# A nanobody against a DUF2147 domain-containing protein

The target, a DUF2147 domain-containing protein from Eubacterium sp.: MKKLLMGVLVMACVIFMGSKDASAWTTHDTLEIEAGESLTTRTRIGTNYKISVECTGGNIFGGAYAKTTDRQLKGTFLKNGQKDVIWFDEYTFQGNAKADPDDGAYAKACGQSWIRKYRDVGELNFYSR

The starting nanobody binder, numbered sequentially along its chain: QVQLVESGGGLVQAGGSLRLSCGASGTDIEFSTMGWYRQASGKQRELVASIYVPGGTNYADSVKGRFTISRDNAKNTVYLQMNSLKPEDTAVYYCKAIVYSIGREDDYWGQGTQVTVSS

Here is the predicted structure of the unmutated complex.
């Protein structure tokens, strides 16, 4: 009886201590991009989002889109050696007015399709919370 | 340095078709968001159609099913195919490009092309 109670208390403390990063990102999706590829993450419903994009060869585009309208919310174009971080939130979805607060976002990345001899290489990381 | 030149406007009877072209220079449209806007006399400019990177599209409700935006990356040109034209489609049509770079987005506009639809 005491050993089981102590074990339960330890597990409860570990669970509680593990939640101290509640402001951390809850989802993470990665796209690995090459020339002629266009890749898309799954849709995430959240209040805050981050896209981290890095180009290590050629040219890479990375962008964020609203699920319900497929409107592009954000974008960045990177040359070899560049990286960018884009933050956005649920209010970004509206353009000039709030559209749907329960809308979700997805991210896309692509390499330049018509210049295959230049190796487009990059990575997009999409985070939500 | 980015320049957009529209062409293909003109006078057409209701029910007719036109195809607008927007030739771009100074940017690679494959990695730009391109759009068509229109402005009727005495009204504000409104979005007609957008084509996103890498190729998703969006249309105003008033033109869905009648207008199609497309692009040819090799020609660096964006098109607006306009079918089943109505007198209310009469406007100056403008091409827009959104050019992306690190930390910024820059808008560029063409000078416009007149479309007139007679009843």
């Amino acid at each position: 009886m005491k050993k089981l109670l102590m074990g339960v208390l330890v597990m409860a403390c570990v669970i509680f201590m593990g939640s101290k990063d509640a402001s951390a990102w809850t989802t993470h999706d990665t796209l690995e991009i090459e020339a002629g590829e266009s890749l898309t993450t799954r849709t995430r419903i959240g209040t805050n989002y981050k896209i981290s994009v890095e180009c290590t060869g050629g040219n890479i585009f990375g962008g964020a889109y609203a699920k319900t309208t497929d409107r592009q919310l954000k974008g960045t174009f990177l040359k070899n050696g560049q990286k960018d971080v884009i933050w956005f939130d649920e209010y970004t979805f509206q353009g000039n007015a709030k559209a749907d607060p329960d809308d979700g976002a997805y991210a896309k990345a692509c390499g330049q399709s018509w210049i295959r001899k230049y190796r487009d290489v990059g990575e997009l990381n999409f985070y939500s919370r | 340095q980015v320049q957009l030149v529209e062409s293909g406007g003109g006078l057409v009877q209701a029910g007719g078709s036109l195809r607008l072209s927007c030739g771009a220079s100074g940017t690679d449209i494959e990695f730009s968001t391109m759009g068509w806007y229109r402005q009727a006399s005495g009204k504000q400019r409104e979005l007609v159609a957008s084509i996103y990177v890498p190729g998703g599209t969006n249309y105003a409700d008033s033109v869905k099913g009648r207008f199609t935006i497309s692009r040819d990356n090799a020609k660096n040109t964006v098109y607006l195919q306009m079918n089943s034209l109505k007198p209310e489609d009469t406007a100056v049509y403008y091409c827009k490009a959104i050019v992306y770079s690190i930390g910024r987005e820059d808008d560029y506009w063409g000078q416009g092309t007149q479309v007139t639809v007679s009843s």

All structures and outcomes here are computational: a prediction, not an assay, decides how each candidate fares.

## The CDR loops and the surface around target Phe61

Asp28Phe/Phe31Tyr in the binder's CDR1 is predicted to weaken binding. Asp28 hydrogen-bonds to target Gln112, whereas Phe28 finds no lasting partner. Tyr31 keeps Phe31's contacts with target Phe77 and Gln112 and bonds to the latter's backbone, but loses Asn59, Phe61 and Gly111. The starting design remains the parent sequence, the best so far, on which each candidate is built.

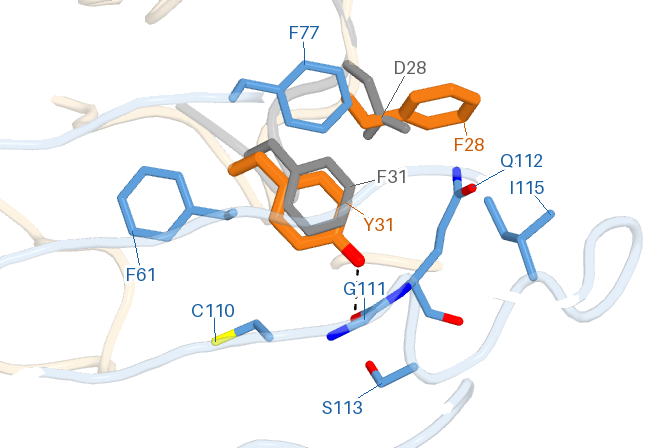
Asp28Phe/Phe31Tyr near target Phe61, Phe77 and Gln112, with old side chains gray, new ones orange and target residues blue. Dashes in these pictures mark polar contacts in a single prediction; the text goes by what most predictions agree on, which may be fewer bonds.

For Pro54Phe/Tyr100Phe/Ile102Leu, the predicted call is enhanced binding. In CDR2, Pro54 meets only target Lys108, while Phe54 also reaches Ser38, Phe61, Tyr65, Ala109 and Cys110. In CDR3, Phe100 keeps its packing but loses a hydrogen bond to target Gln72, and Leu102 inherits isoleucine's neighbors. The wider aromatic contact at 54 is a plausible cause, though not isolated. All three substitutions enter the parent sequence.

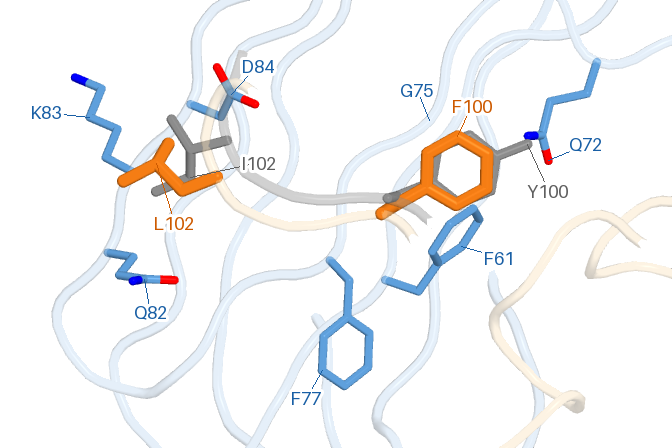
Tyr100Phe and Ile102Leu beside target Phe61, Gln72, Gln82 and Asp84.

Val53Arg/Leu102Gly likely makes the binder far looser than the parent sequence, with no reliable complex predicted. Val53 rests against target Phe61, where a long, charged arginine may fit poorly. Glycine also removes the side chain that meets target Leu78, Gln82 and Asp84.

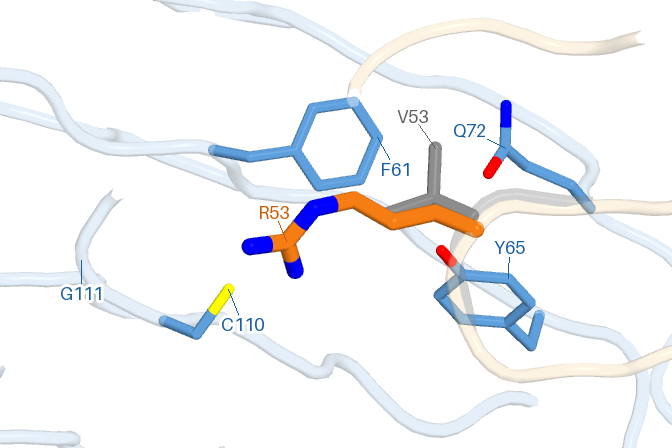
Val53Arg, laid onto the parent's pose, near target Phe61, Tyr65 and Gln72.

Ser101Gly in CDR3 is predicted to weaken binding. Serine only grazes target Thr76 and Phe77, and glycine grazes these and Asp84, so the contacts do not explain the loss.

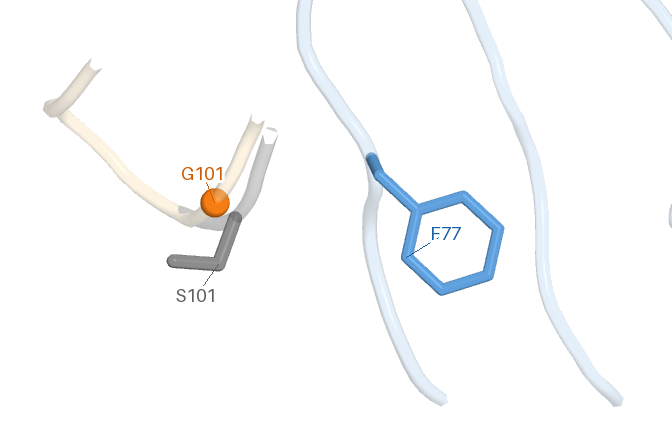
Ser101Gly beside target Phe77.

With Phe31Leu, the prediction is reduced binding. The binder's Phe31 spans target Phe61, Phe77, Cys110 and Gln112, but leucine retains only Phe77 and Gln112. Hydrophobicity alone seems insufficient: the broad, flat ring apparently bridges the two target phenylalanines.

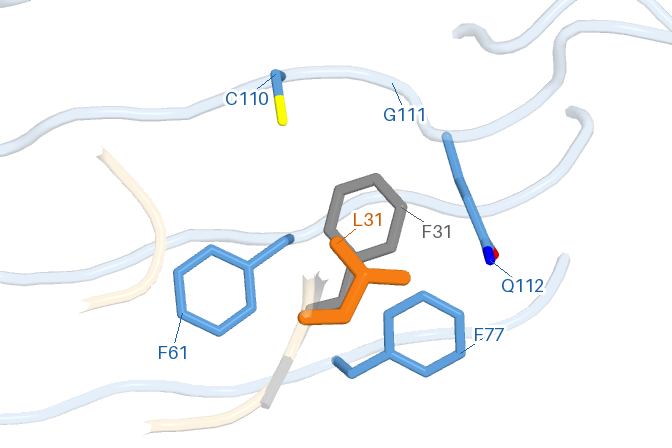
Phe31Leu among target Phe61, Phe77, Cys110 and Gln112.

Phe31Val/Phe54Met/Gly103Tyr is expected to give a much looser binder, and its placement on the target is uncertain. It removes two rings that both contact target Phe61 and Cys110, while adding bulk to CDR3 near target Asp84. Lost aromatic packing is a reasonable explanation, but the three effects cannot be separated.

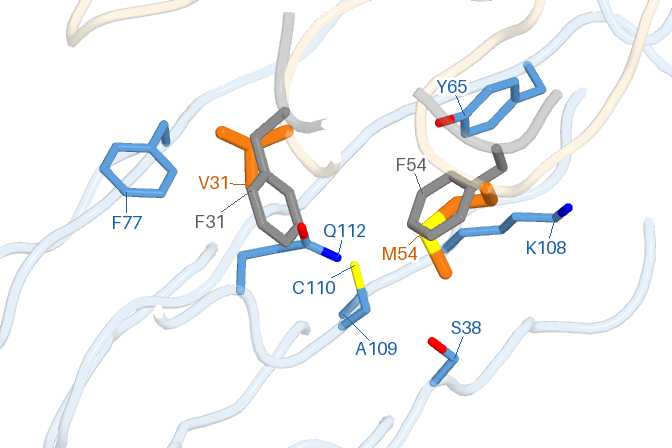
Phe31Val and Phe54Met near target Tyr65, Phe77, Lys108 and Cys110.

Thr33Leu/Glu105Ser is predicted to weaken binding greatly. Thr33 in CDR1 hydrogen-bonds to target Gln72, which leucine's side chain cannot do, and Ser105 loses glutamate's faint touch on target Gly75. New contacts from binder Tyr52 and Val53 to target Asp70 and Gln72 do not compensate. The missing threonine hydroxyl is the likelier cause.

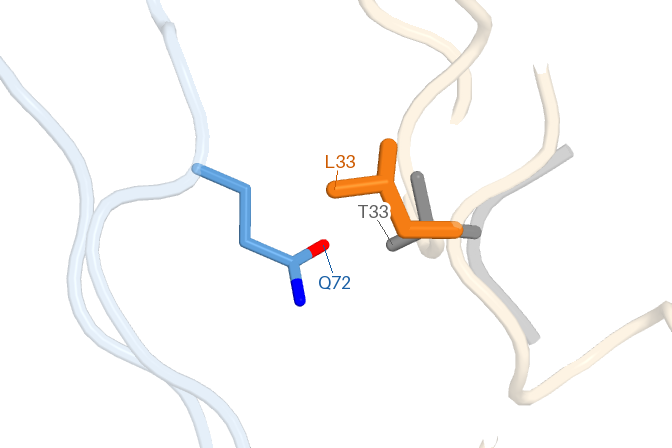
Thr33Leu beside target Gln72.

For Phe54Leu/Phe100Tyr/Gly103Arg, predicted binding is about unchanged. Leu54 keeps most of the ring's neighbors, losing target Tyr65 but adding a backbone hydrogen bond with Lys108. Tyr100 restores the bond to target Gln72, and the backbone of Arg103 bonds to target Asp84. Gains and losses may cancel, and the parent sequence is retained.

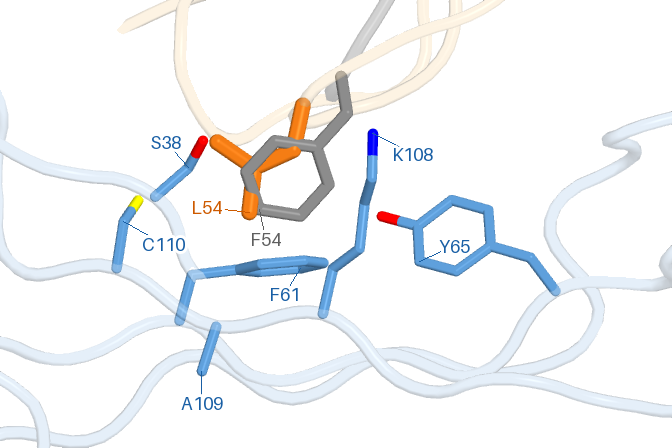
Phe54Leu among target Ser38, Phe61, Tyr65 and Lys108.

## CDR3 and the target strand at Gln82 to Asp84

Gly103His is expected to make the binder tighter than the parent sequence. Glycine hardly reaches target Asp84, whereas histidine hydrogen-bonds to it through both backbone and side chain. The backbone of binder Val53 also gains a bond to target Tyr65. Arg103 made the backbone bond to Asp84 too, so the imidazole, a good donor to a carboxylate, may be histidine's advantage. His103 joins the parent sequence.

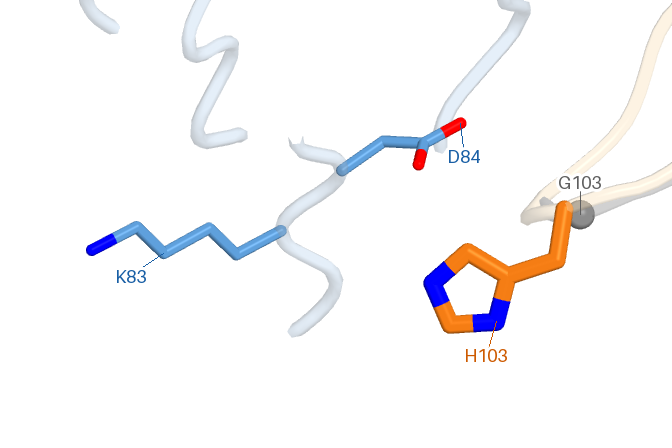
Gly103His beside target Lys83 and Asp84.

Ser101Asp/Leu102Pro is predicted to weaken binding sharply, and the binder shifts on the target. Asp101 makes only serine's marginal contacts, but brings a negative charge near target Asp84. Pro102 keeps target Leu78 and Asp84 while losing Gln82. Charge repulsion or proline's constrained backbone could be responsible.

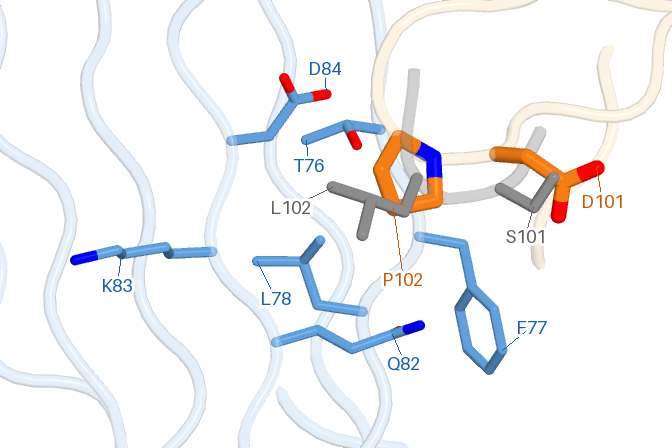
Ser101Asp/Leu102Pro near target Phe77, Leu78, Gln82 and Asp84.

The prediction for Tyr52Ser/Gly56Thr/Leu102Tyr is greatly reduced binding, without a dependable binding mode. Serine removes the CDR2 ring that lies against target Arg71 and Gln72. Thr56 adds a branched side chain near target Asp70, and Tyr102 may be too bulky for leucine's place beside target Leu78. Any of these could contribute.

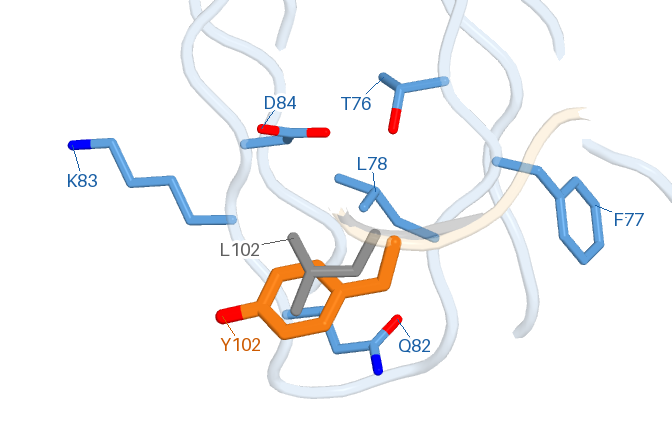
Leu102Tyr near target Leu78, Gln82 and Asp84.

Phe100Trp/Leu102Asn likely gives a far looser binder in the modelled complex. The larger Trp100 keeps target Phe61, Gln72 and Gly75 but trades Thr76 for Lys74. Asn102 still meets target Leu78 and Gln82 and gains a main-chain hydrogen bond with Phe77, while its Asp84 contact passes to binder His103. These modest rearrangements do not clearly account for so large a loss.

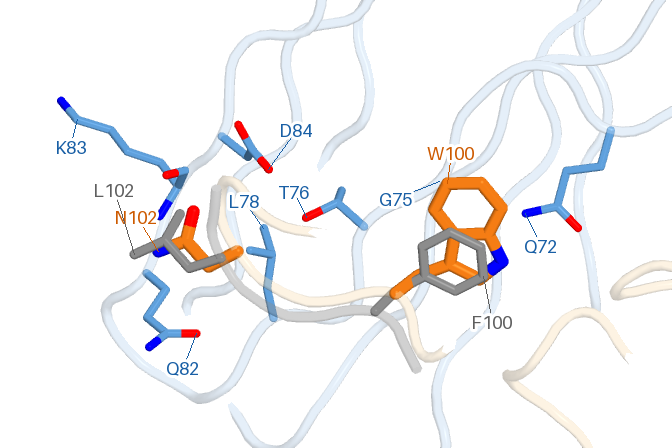
Phe100Trp/Leu102Asn near target Gln72, Thr76, Leu78 and Gln82.

Asn58Tyr/Leu102Asp is predicted to weaken binding severely, leaving the complex ill defined. Asn58 in CDR2 contacts target Arg71, and tyrosine demands more room there. Asp102 would place a carboxylate near the target's nonpolar Leu78 and acidic Asp84, plausibly a poor match for both.

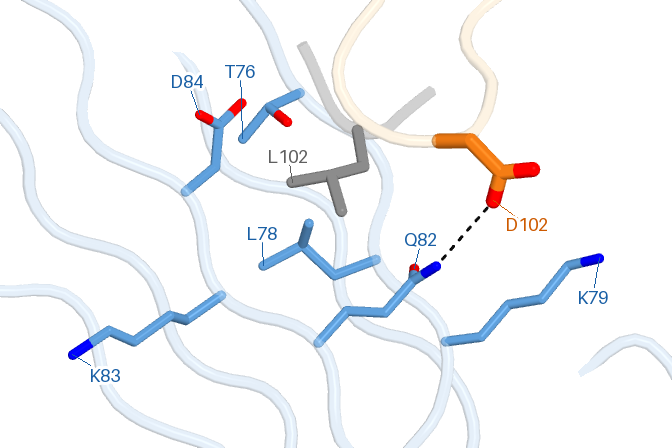
Leu102Asp near target Leu78, Gln82 and Asp84.

## The binder's aromatic side chains

For Asp28Gly/Phe54Ile/Phe100Leu, the predicted call is much weaker binding, with no trustworthy arrangement of the two proteins. Asp28 now only brushes target Gln112, but both replaced rings contact target Phe61. Since Leu54 was tolerated in another combination, isoleucine's branching near the backbone or the loss of the ring at 100 may matter more than aromaticity at 54.

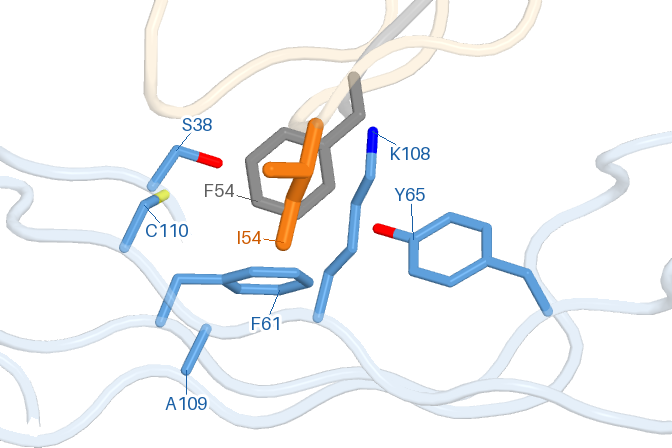
Phe54Ile among target Phe61, Tyr65, Lys108 and Cys110.

Phe31His is expected to make the binder far looser, and no convincing complex emerges. Histidine preserves a flat ring, but a smaller and more polar one, where Phe31 meets target Phe61, Phe77, Cys110 and Gln112. Together with the leucine result, this suggests that the site needs both breadth and a nonpolar surface.

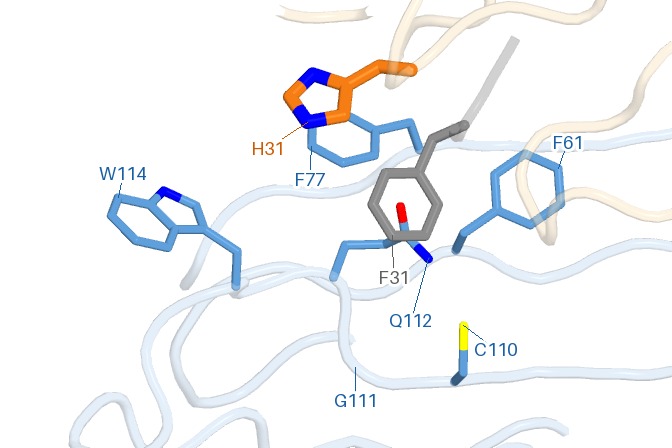
Phe31His among target Phe61, Phe77, Cys110 and Gln112.

Phe31Tyr/Tyr52Ser is predicted to weaken binding greatly, again without a well-defined pose. It adds a hydroxyl to the ring facing target Phe61 and Phe77, and removes the ring against target Arg71 and Gln72. Each substitution has appeared in another unfavorable candidate, but neither is tested alone.

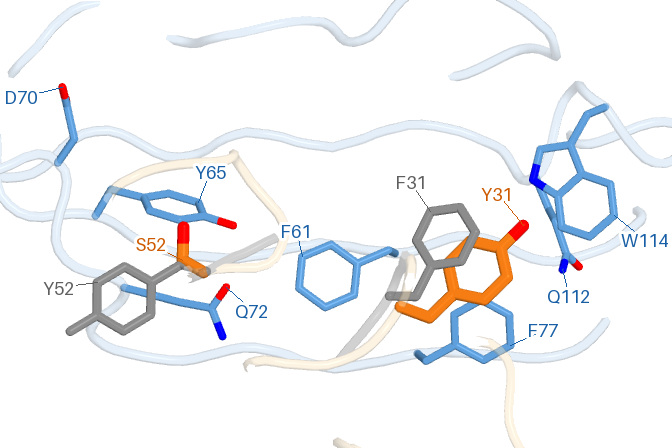
Phe31Tyr/Tyr52Ser, laid onto the parent's pose, near target Phe61, Gln72 and Phe77.

## The edges at target Asp70 and Gln82

With Gly56Ser/Leu102Gln, the prediction is enhanced binding. Where Gly56 scarcely meets target Asp70, serine lies against it and hydrogen-bonds to its backbone. Gln102 keeps leucine's packing on target Leu78 and Gln82 and adds hydrogen bonds to Gln82 and the backbone of Lys83, while binder His103 takes over the packing on Asp84. Glutamine is one methylene longer than asparagine, which may let its amide reach these partners. Both substitutions are kept, and their contributions remain unresolved.

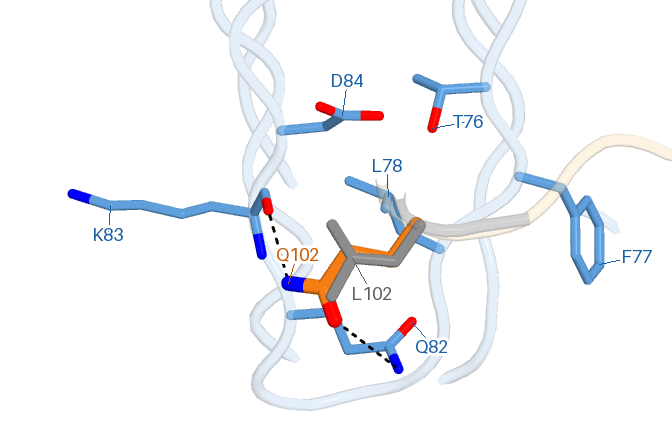
Leu102Gln beside target Leu78, Gln82, Lys83 and Asp84.

## What the target asks of a binder

The best design overall carries Pro54Phe/Gly56Ser/Tyr100Phe/Ile102Gln/Gly103His. It is predicted to bind far better than the starting nanobody, with a confidently modelled interface.

Its sequence: QVQLVESGGGLVQAGGSLRLSCGASGTDIEFSTMGWYRQASGKQRELVASIYVFGSTNYADSVKGRFTISRDNAKNTVYLQMNSLKPEDTAVYYCKAIVFSQHREDDYWGQGTQVTVSS

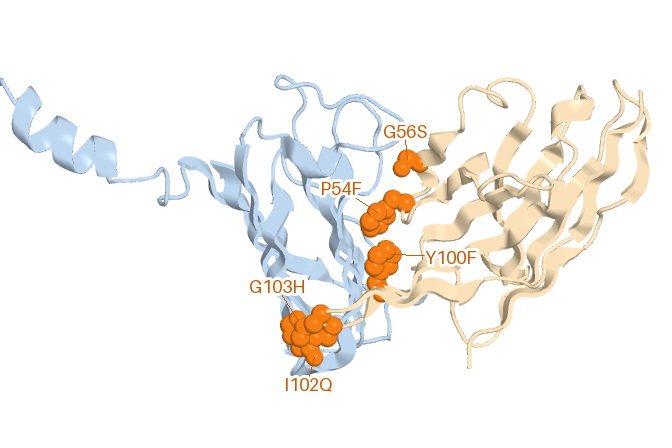
The whole final complex, with the target pale blue, the binder pale orange and side chains that differ from the start as orange spheres.

The predictions favor a hydrophobic core around target Phe61, built from binder Phe31, Val53, Phe54 and Phe100. The evidence is clearest at 31, where leucine and histidine each fall short of phenylalanine. Position 54 appears to suit a large nonpolar side chain and 100 a six-membered aromatic ring, with Leu54 and Tyr100 tolerated in one combination.

Around this core, the predictions favor well-placed hydrogen bonds. Binder His103, the only substitution to improve the prediction alone, pairs with target Asp84. Binder Gln102 combines packing on target Leu78 with bonds to Gln82 and Lys83, and the small Ser56 engages target Asp70. Binder Thr33 and Tyr52, which hold target Gln72, appear worth preserving.

The predictions argue against smaller or more polar residues at binder position 31 and against glycine at 101. More tentatively, since these occur only in combinations, they disfavor arginine at 53, tryptophan at 100, acidic residues at 101 or 102 near target Asp84, and glycine, proline, asparagine or tyrosine at 102.